User: How does an antibody grip a patch where charged side chains, which favor water, sit beside aromatic rings, which favor burial? The target is a bacterial DUF2132 domain-containing protein, and the binder is an antibody Fv.

Target sequence: MSTPQPNNPLHGITLESMLTELVAHYGWARLGELIEIRCFNHDPSIKSSLTFLRRTPWARSQVEALYLQLKRAPAAPSDGKAGFIKPRRG

Starting Fv: VH: QITLKESGPTLVKPTQTLTLTCTVSGFSLTDYNMHWIRQPPGKALEWLGVIFSKGRKSYNAAFMSRLTITKDNSKNQVVLTMNNMDPVDTATYYCARLSRPIGDLDYWGQGTLVTVSS VL: DIQMTQSPSSLSASVGDRVTITCKASQDIAEYLAWYQQKPGKAPKLLIYDADNLHTGVPDRFSGSGYGTDFTFTISSLQPEDIATYFCQQNVISPTTFGQGTKLEIK

Backbone model:
Amino acid sequence: MSTPQPNNPLHGITLESMLTELVAHYGWARLGELIEIRCFNHDPSIKSSLTFLRRTPWARSQVEALYLQLKRAPAAPSDGKAGFIKPRRG
Amino acid sequence: QITLKESGPTLVKPTQTLTLTCTVSGFSLTDYNMHWIRQPPGKALEWLGVIFSKGRKSYNAAFMSRLTITKDNSKNQVVLTMNNMDPVDTATYYCARLSRPIGDLDYWGQGTLVTVSS
Amino acid sequence: DIQMTQSPSSLSASVGDRVTITCKASQDIAEYLAWYQQKPGKAPKLLIYDADNLHTGVPDRFSGSGYGTDFTFTISSLQPEDIATYFCQQNVISPTTFGQGTKLEIK
């Protein structure tokens, strides 16, 4: 590590917050295409997905990677519709 | 009564395209995900892919360059197309239904053996 | 991909014996493991889902247990009609993958 863990890009971000934002942005169907795990493709819900992801580091890592890809995009535009995606840094 | 039946050619020459049809009865393809699985003689089952009830598809990466799964809900048919067949593709091919409450494959067709040889 | 490794690859037992087959996943799959029975020339038949739940119509001499990476399938008292190959399957991530099978024979 070039620096202590304060450089973690996920610092202060809960798994629930990440998942909520990913579902708002992609919806369950597209999220399940991008990460082809059971909890996103069979009776998906925030609760059941969090239960699995909290216990399963390899799956959580895929969710975290997708979240970071989403946050590296330019700030999301406001188009006057209720978007499912909130800009990460406002 | 729920039934699934695979049909199509049993002998295919190398490089040819295989087309198999799974005909179902006793349930609607708009309600169930449908899978294709194959079993080479004496070997483990290999998952090929799925077509979801709503039409989305997902393929095993090992086959995705030459594999297509389609369906016709009104005809109760799911179709597997596999290009550029090779003798190593000799296997029994199955269609199977994903149980909605369980999430595992509860009904399978009887299977059809496809031999790929010159 | 998650690799599923069964042991033993073959097993010979007498009627009435307790039979145990194991399945190991290369990564944590929680409880999402299924067991199938396949008789010669037939399609697989679902016996157990989510590691330890008996599928409808399956005799209660069949059972399963396990969580995470290590799973066990048991036949409490072997019957002549139980001659088959048994497979485990993970259904937690694409591609779903199967164990190589355990061939069960009667002595």
């Amino acid at each position: 590590m070039s620096t202590p863990q304060p450089n973690n890009p996920l610092h202060g971000i809960t798994l629930e917050s990440m998942l909520t934002e990913l579902v708002a942005h992609y919806g369950w169907a597209r999220l399940g295409e991008l990460i082809e795990i059971r909890c996103f493709n069979h009776d998906p819900s925030i609760k059941s997905s969090l239960t699995f992801l909290r216990r399963t580091p390899w799956a959580r890592s895929q969710v975290e990677a997708l979240y970071l890809q989403l946050k590296r995009a330019p700030a999301a535009p406001s188009d006057g519709k209720a978007g499912f995606i909130k800009p990460r840094r406002g | 009564q729920i039934t699934l039946k695979e049909s199509g050619p049993t002998l295919v020459k190398p490089t040819q395209t295989l087309t198999l049809t799974c005909t179902v009865s006793g349930f609607s393809l708009t309600d169930y995900n449908m899978h294709w699985i194959r079993q080479p003689p004496g070997k483990a089952l290999e998952w090929l892919g799925v077509i979801f009830s709503k039409g989305r598809k997902s393929y095993n990466a090992a086959f995705m360059s030459r594999l297509t799964i389609t369906k016709d809900n009104s005809k109760n048919q799911v179709v597997l197309t596999m290009n550029n067949m090779d003798p190593v593709d000799t296997a029994t091919y199955y269609c199977a239904r994903l149980s909605r409450p369980i999430g595992d494959l509860d009904y399978w067709g009887q299977g059809t053996l496809v031999t790929v040889s010159s | 991909d998650i690799q599923m490794t069964q042991s033993p690859s073959s097993l010979s037992a007498s009627v009435g014996d307790r039979v145990t087959i194991t399945c190991k996943a290369s990564q944590d799959i929680a409880e999402y493991l299924a067991w199938y029975q396949q008789k010669p020339g037939k399609a697989p038949k679902l016996l157990i889902y989510d590691a330890d739940n008996l599928h409808t119509g399956v005799p209660d001499r069949f059972s399963g247990s396990g969580y995470g990476t290590d799973f066990t399938f048991t036949i409490s008292s072997l019957q002549p009609e139980d001659i088959a190959t048994y497979f485990c399957q993970q259904n937690v991530i694409s591609p779903t993958t199967f164990g190589q099978g355990t061939k069960l024979e009667i002595k």

Model: It has to cover the rings while giving polar partners to any charges it shields from water. Every structure and binding effect here is computed rather than measured. Numbering runs sequentially along each chain.

The site is largely helical. At the start, the light chain covers target F52 and W58, the heavy chain meets target E33 and N41, and both reach target E36 and R38. Each variant is compared with the reference, meaning the best design so far.

User: Tighter or looser binding after light-chain Y32→D?

Model: Much looser, by prediction. This CDR-L1 tyrosine lies against target R38 and F52, and with aspartate no reliable bound arrangement emerges. An acid might seem a natural partner for arginine, but it probably cannot replace the ring's broad surface.

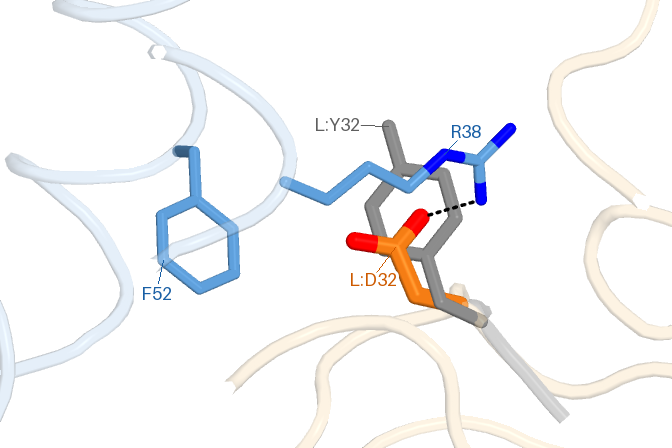
Light-chain Y32→D beside target R38 and F52, with the old side chain gray, the new one orange and target residues blue. Dashes in these pictures mark polar contacts in a single prediction; the discussion ignores those that don't recur across predictions.

User: If we swap in heavy-chain G103→Q, does the binder hold on any differently?

Model: Yes, it is predicted to lose much of its hold. This CDR-H3 glycine only grazes target R38 and H42, yet the glutamine variant cannot be placed with confidence. There may be no room for a side chain, or the loop may need glycine's backbone freedom.

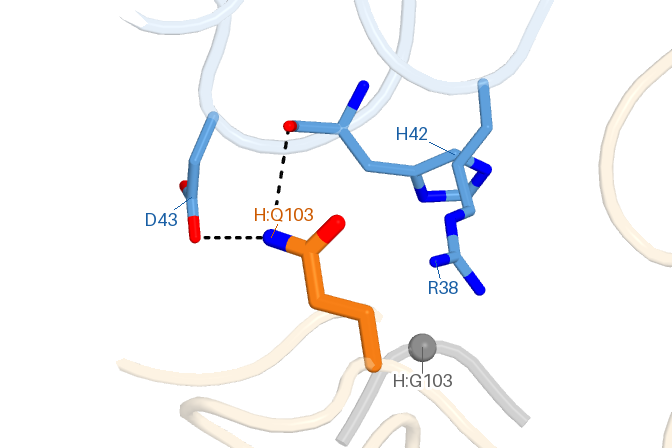
Heavy-chain G103→Q with target R38, H42 and D43.

User: Does heavy-chain P101→L improve recognition of the target?

Model: No, modelled recognition is about the same, and the reference stays. Proline and leucine both just brush target H42, suggesting that this CDR-H3 side chain contributes little.

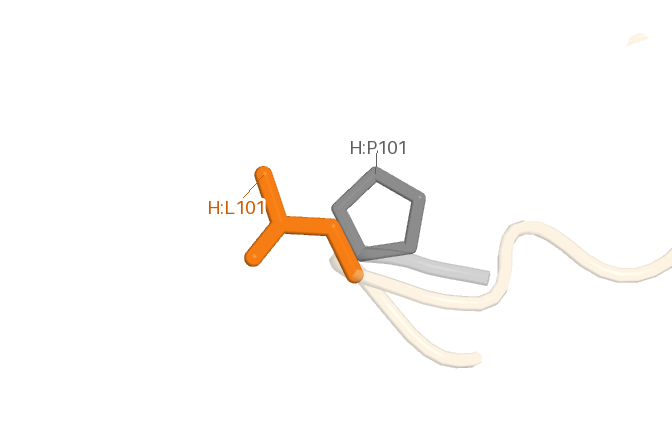
Heavy-chain P101→L, with no target residue near enough to be drawn.

User: Does the heavy-chain I102→D variant bind more tightly than the reference?

Model: No, far less tightly in the prediction. The isoleucine hydrogen-bonds to target R38 through its backbone, and the variant has no dependable fit. Aspartate has the same backbone atoms, so the trouble may be a shifted loop or the cost of partly burying a charge.

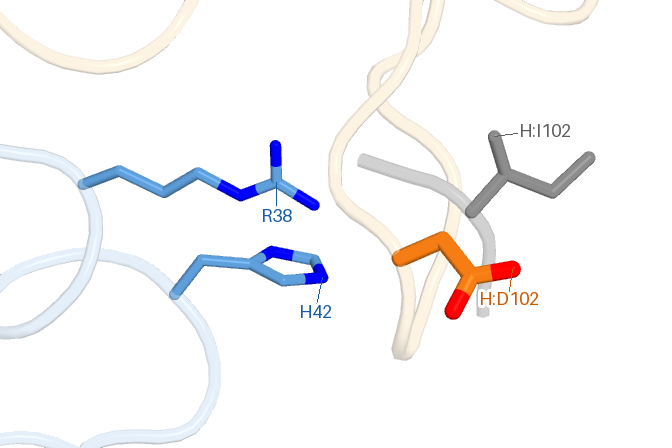
Heavy-chain I102→D with target R38 and H42.

User: Weaker or stronger: the binder with light-chain E31→P?

Model: Neither, as computed, so the mutation is not kept. The glutamate in CDR-L1 skims target R55, while proline makes no lasting contact. So marginal an interaction apparently costs little to lose.

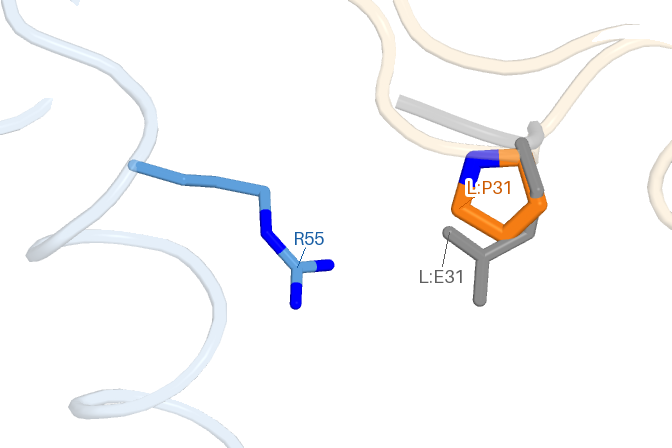
Light-chain E31→P with target R55.

User: Is binding tighter or looser after light-chain N91→G?

Model: Looser, the prediction says. The backbone of this CDR-L3 asparagine hydrogen-bonds to target R38, and with glycine the docking becomes uncertain. Added flexibility may keep that backbone from staying where the arginine needs it.

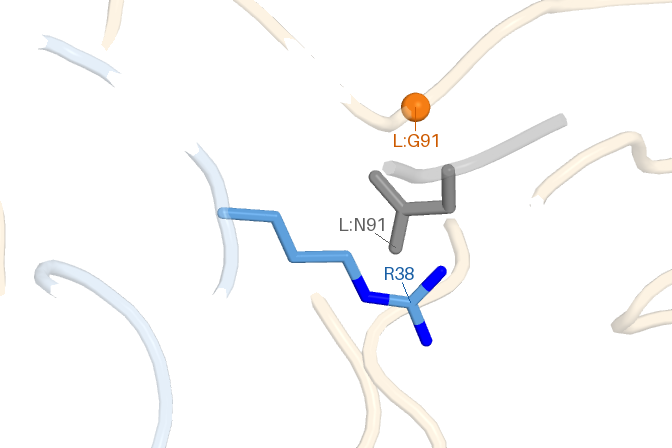
Light-chain N91→G with target R38.

User: With light-chain S94→L swapped in, does the hold change?

Model: Yes, it is expected to hold on better, and this variant becomes the reference. The CDR-L3 serine rests against target E36, with a backbone-to-backbone hydrogen bond and a side-chain one. Leucine gives up the side-chain bond but keeps the rest. It may cover the glutamate's nonpolar stem well enough to outweigh that loss.

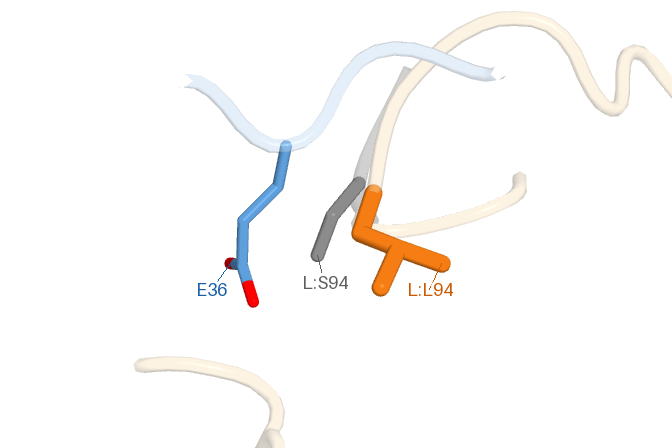
Light-chain S94→L with target E36.

User: Does heavy-chain F52→S confer better recognition?

Model: No, predicted recognition worsens sharply. The binder's F52, in CDR-H2, presses against target N41, and serine leaves no convincing complex. A small hydroxyl group presumably cannot fill the space of a ring.

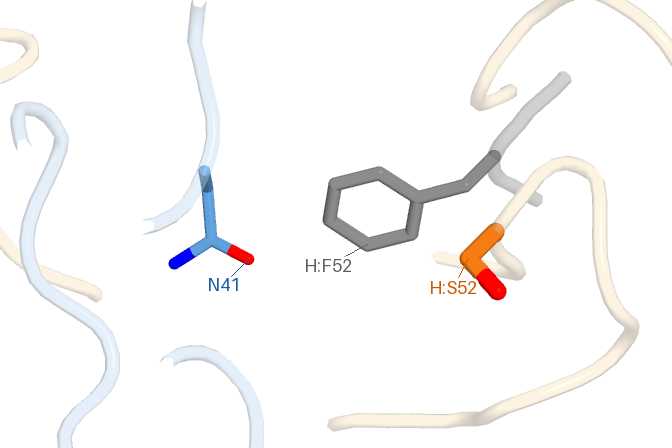
Heavy-chain F52→S with target N41.

User: Does the heavy-chain R56→N variant bind more tightly than the reference?

Model: No, less tightly, as modelled. In the reference, this CDR-H2 arginine lies along target E33, forms a salt bridge with target E36 and hydrogen-bonds to target N41. Asparagine touches and hydrogen-bonds to E33 alone, apparently lacking the reach and charge to engage the others.

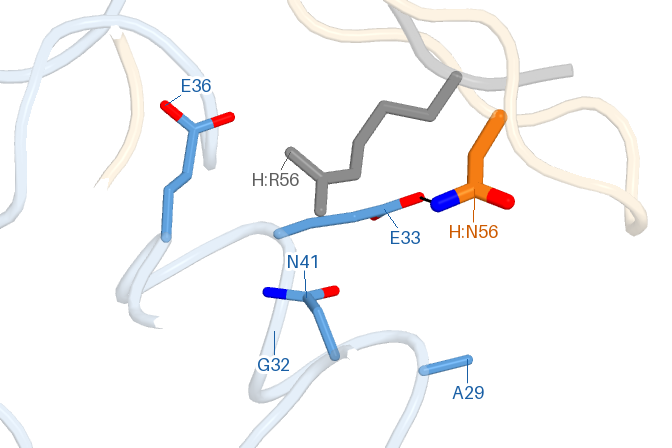
Heavy-chain R56→N with target residues including E33, E36 and N41.

User: Weaker or stronger with heavy-chain S58→N?

Model: Much weaker, by prediction. Serine and asparagine both hydrogen-bond to target E36 from this CDR-H2 position, so the contacts do not explain the drop.

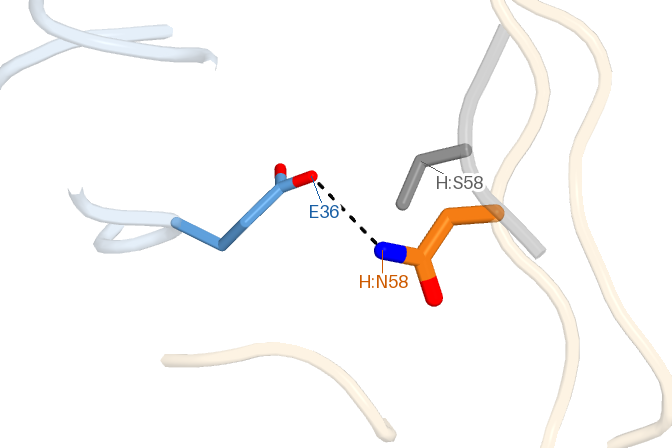
Heavy-chain S58→N with target E36.

User: Tighter or looser after light-chain Y32→H?

Model: Tighter, as computed, and H32 joins L94 in the reference light chain. Before this mutation, tyrosine lies against target R38. Histidine preserves that packing and adds a hydrogen bond to the arginine. Given how aspartate fares here, the position seems to favor a ring, ideally one with a well-placed hydrogen-bonding atom.

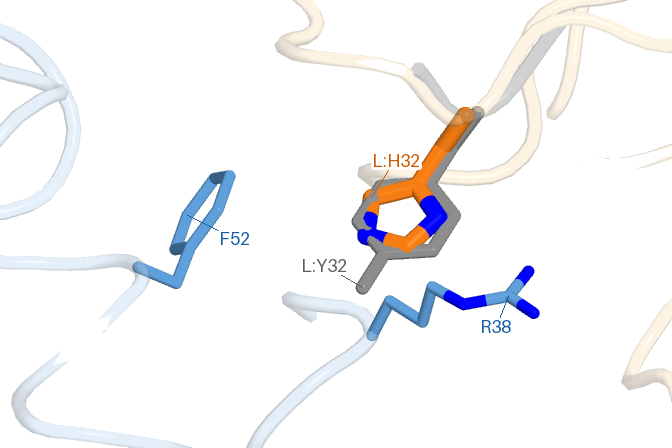
Light-chain Y32→H with target R38 and F52.

User: If we swap in light-chain V92→W, does the binder hold on differently?

Model: Yes, its predicted hold falls steeply. This CDR-L3 valine nestles against target F52 and W58 while its backbone pairs with that of target R38. The tryptophan variant finds no trustworthy placement, probably because its bulk crowds the target's rings and pushes the backbones apart.

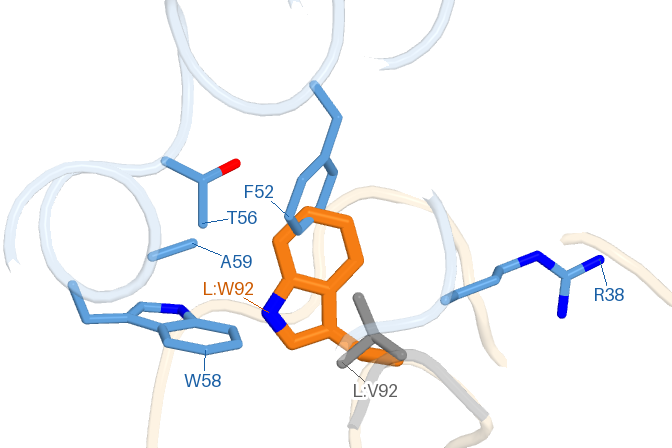
Light-chain V92→W laid onto the earlier design's pose, with target R38, F52, T56, W58 and A59.

User: Does heavy-chain S99→I improve recognition?

Model: No, computed recognition is far worse. Serine scarcely reaches target H42, and isoleucine has no steady partner on the target. Nearby, however, backbone hydrogen bonds disappear from heavy-chain R100 to target H42 and from heavy-chain G103 to target R38. Heavy-chain R56 gains a salt bridge to target E33, but that does not compensate. The branched side chain may reshape CDR-H3.

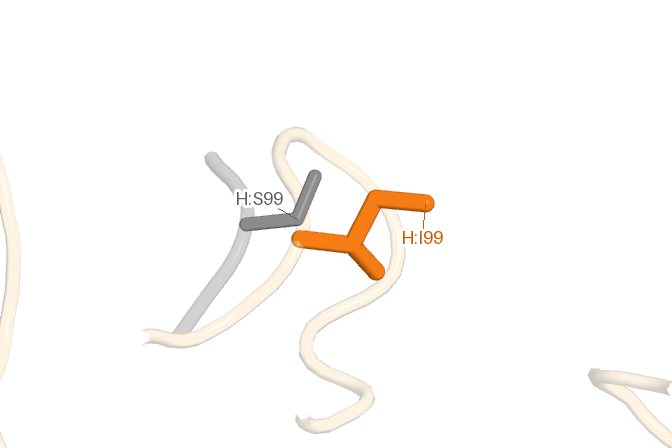
Heavy-chain S99→I, with no target residue near enough to be drawn.

User: Does the light-chain D28→T variant bind more tightly than the reference?

Model: Yes, more tightly in the prediction, so it becomes the reference. Threonine retains this CDR-L1 position's backbone hydrogen bond to target W58 and adds packing against target T56. Light-chain H32 also gains contact with target F52. Trading a charge for a neutral, methyl-bearing side chain plausibly lets the loop settle against this aromatic region.

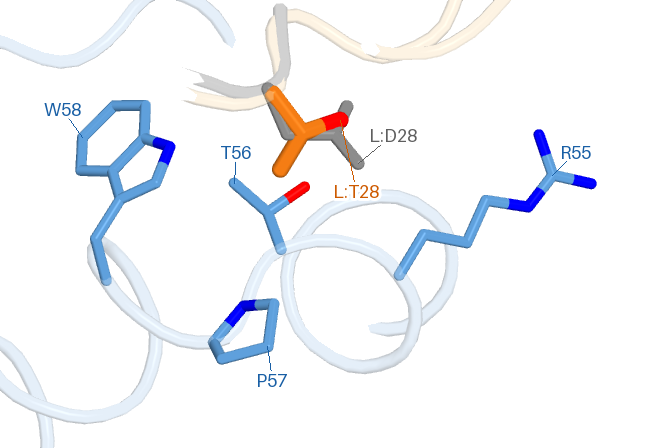
Light-chain D28→T with target R55, T56, P57 and W58.

User: Weaker or stronger: the binder with heavy-chain D104→E?

Model: Weaker, as modelled. The CDR-H3 aspartate hardly meets target R38, whereas the longer glutamate forms a salt bridge with it. Meanwhile, light-chain A30 loses contact with target F52, and light-chain N91 loses its backbone bond to target R38. The new bridge seems to come at the expense of the light chain's fit.

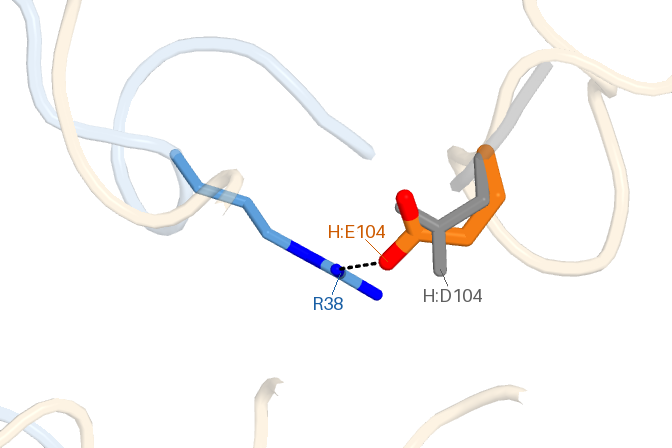
Heavy-chain D104→E with target R38.

User: Tighter or looser binding after light-chain L94→S?

Model: Far looser, by prediction, so leucine stays. It packs against target E36 and bonds to its backbone, while restoring serine leaves the complex poorly defined. This agrees with the earlier preference for leucine. Yet the starting design does dock with serine, so the penalty may depend on the mutations adopted since, in a way the contacts do not reveal.

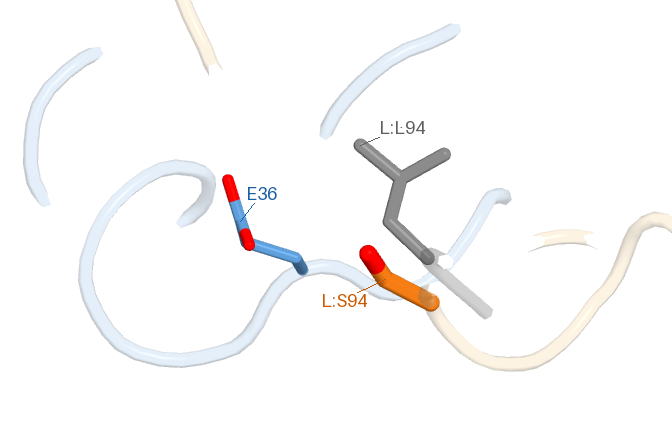
Light-chain L94→S laid onto the earlier design's pose, with target E36.

User: Which design comes out best overall?

Model: The one carrying light-chain D28→T, Y32→H and S94→L, with the heavy chain unchanged. Its predicted binding is far better than the starting design's, though confidence in the modelled interface is only moderate.

Final Fv: VH: QITLKESGPTLVKPTQTLTLTCTVSGFSLTDYNMHWIRQPPGKALEWLGVIFSKGRKSYNAAFMSRLTITKDNSKNQVVLTMNNMDPVDTATYYCARLSRPIGDLDYWGQGTLVTVSS VL: DIQMTQSPSSLSASVGDRVTITCKASQTIAEHLAWYQQKPGKAPKLLIYDADNLHTGVPDRFSGSGYGTDFTFTISSLQPEDIATYFCQQNVILPTTFGQGTKLEIK

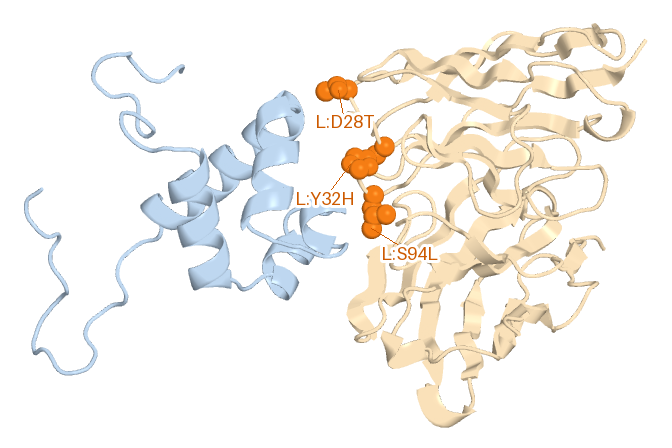
The whole final complex, with the target pale blue, the binder pale orange and side chains that differ from the start as orange spheres.

User: What does this target want from a binder?

Model: The predictions favor a close fit around target R38. It receives backbone hydrogen bonds from light-chain N91 and V92 and heavy-chain I102 and G103, along with a salt bridge from light-chain D50. Beside it, light-chain position 32 does best with a ring, and better with histidine than tyrosine.

Along target F52, T56 and W58, they favor compact, uncharged side chains, namely light-chain T28 and V92. Around target E33, E36 and N41, they favor nonpolar light-chain L94 together with the heavy chain's aromatic F52, long cationic R56 and small S58. Heavy-chain P101 and light-chain E31 each tolerate the replacement tried, without gain.

They disfavor aspartate at light-chain 32 or heavy-chain 102, glycine at light-chain 91, and the larger side chains tried at light-chain 92 and heavy-chain 58, 99 and 103. They also argue against adding a salt bridge when it costs existing packing or backbone hydrogen bonds.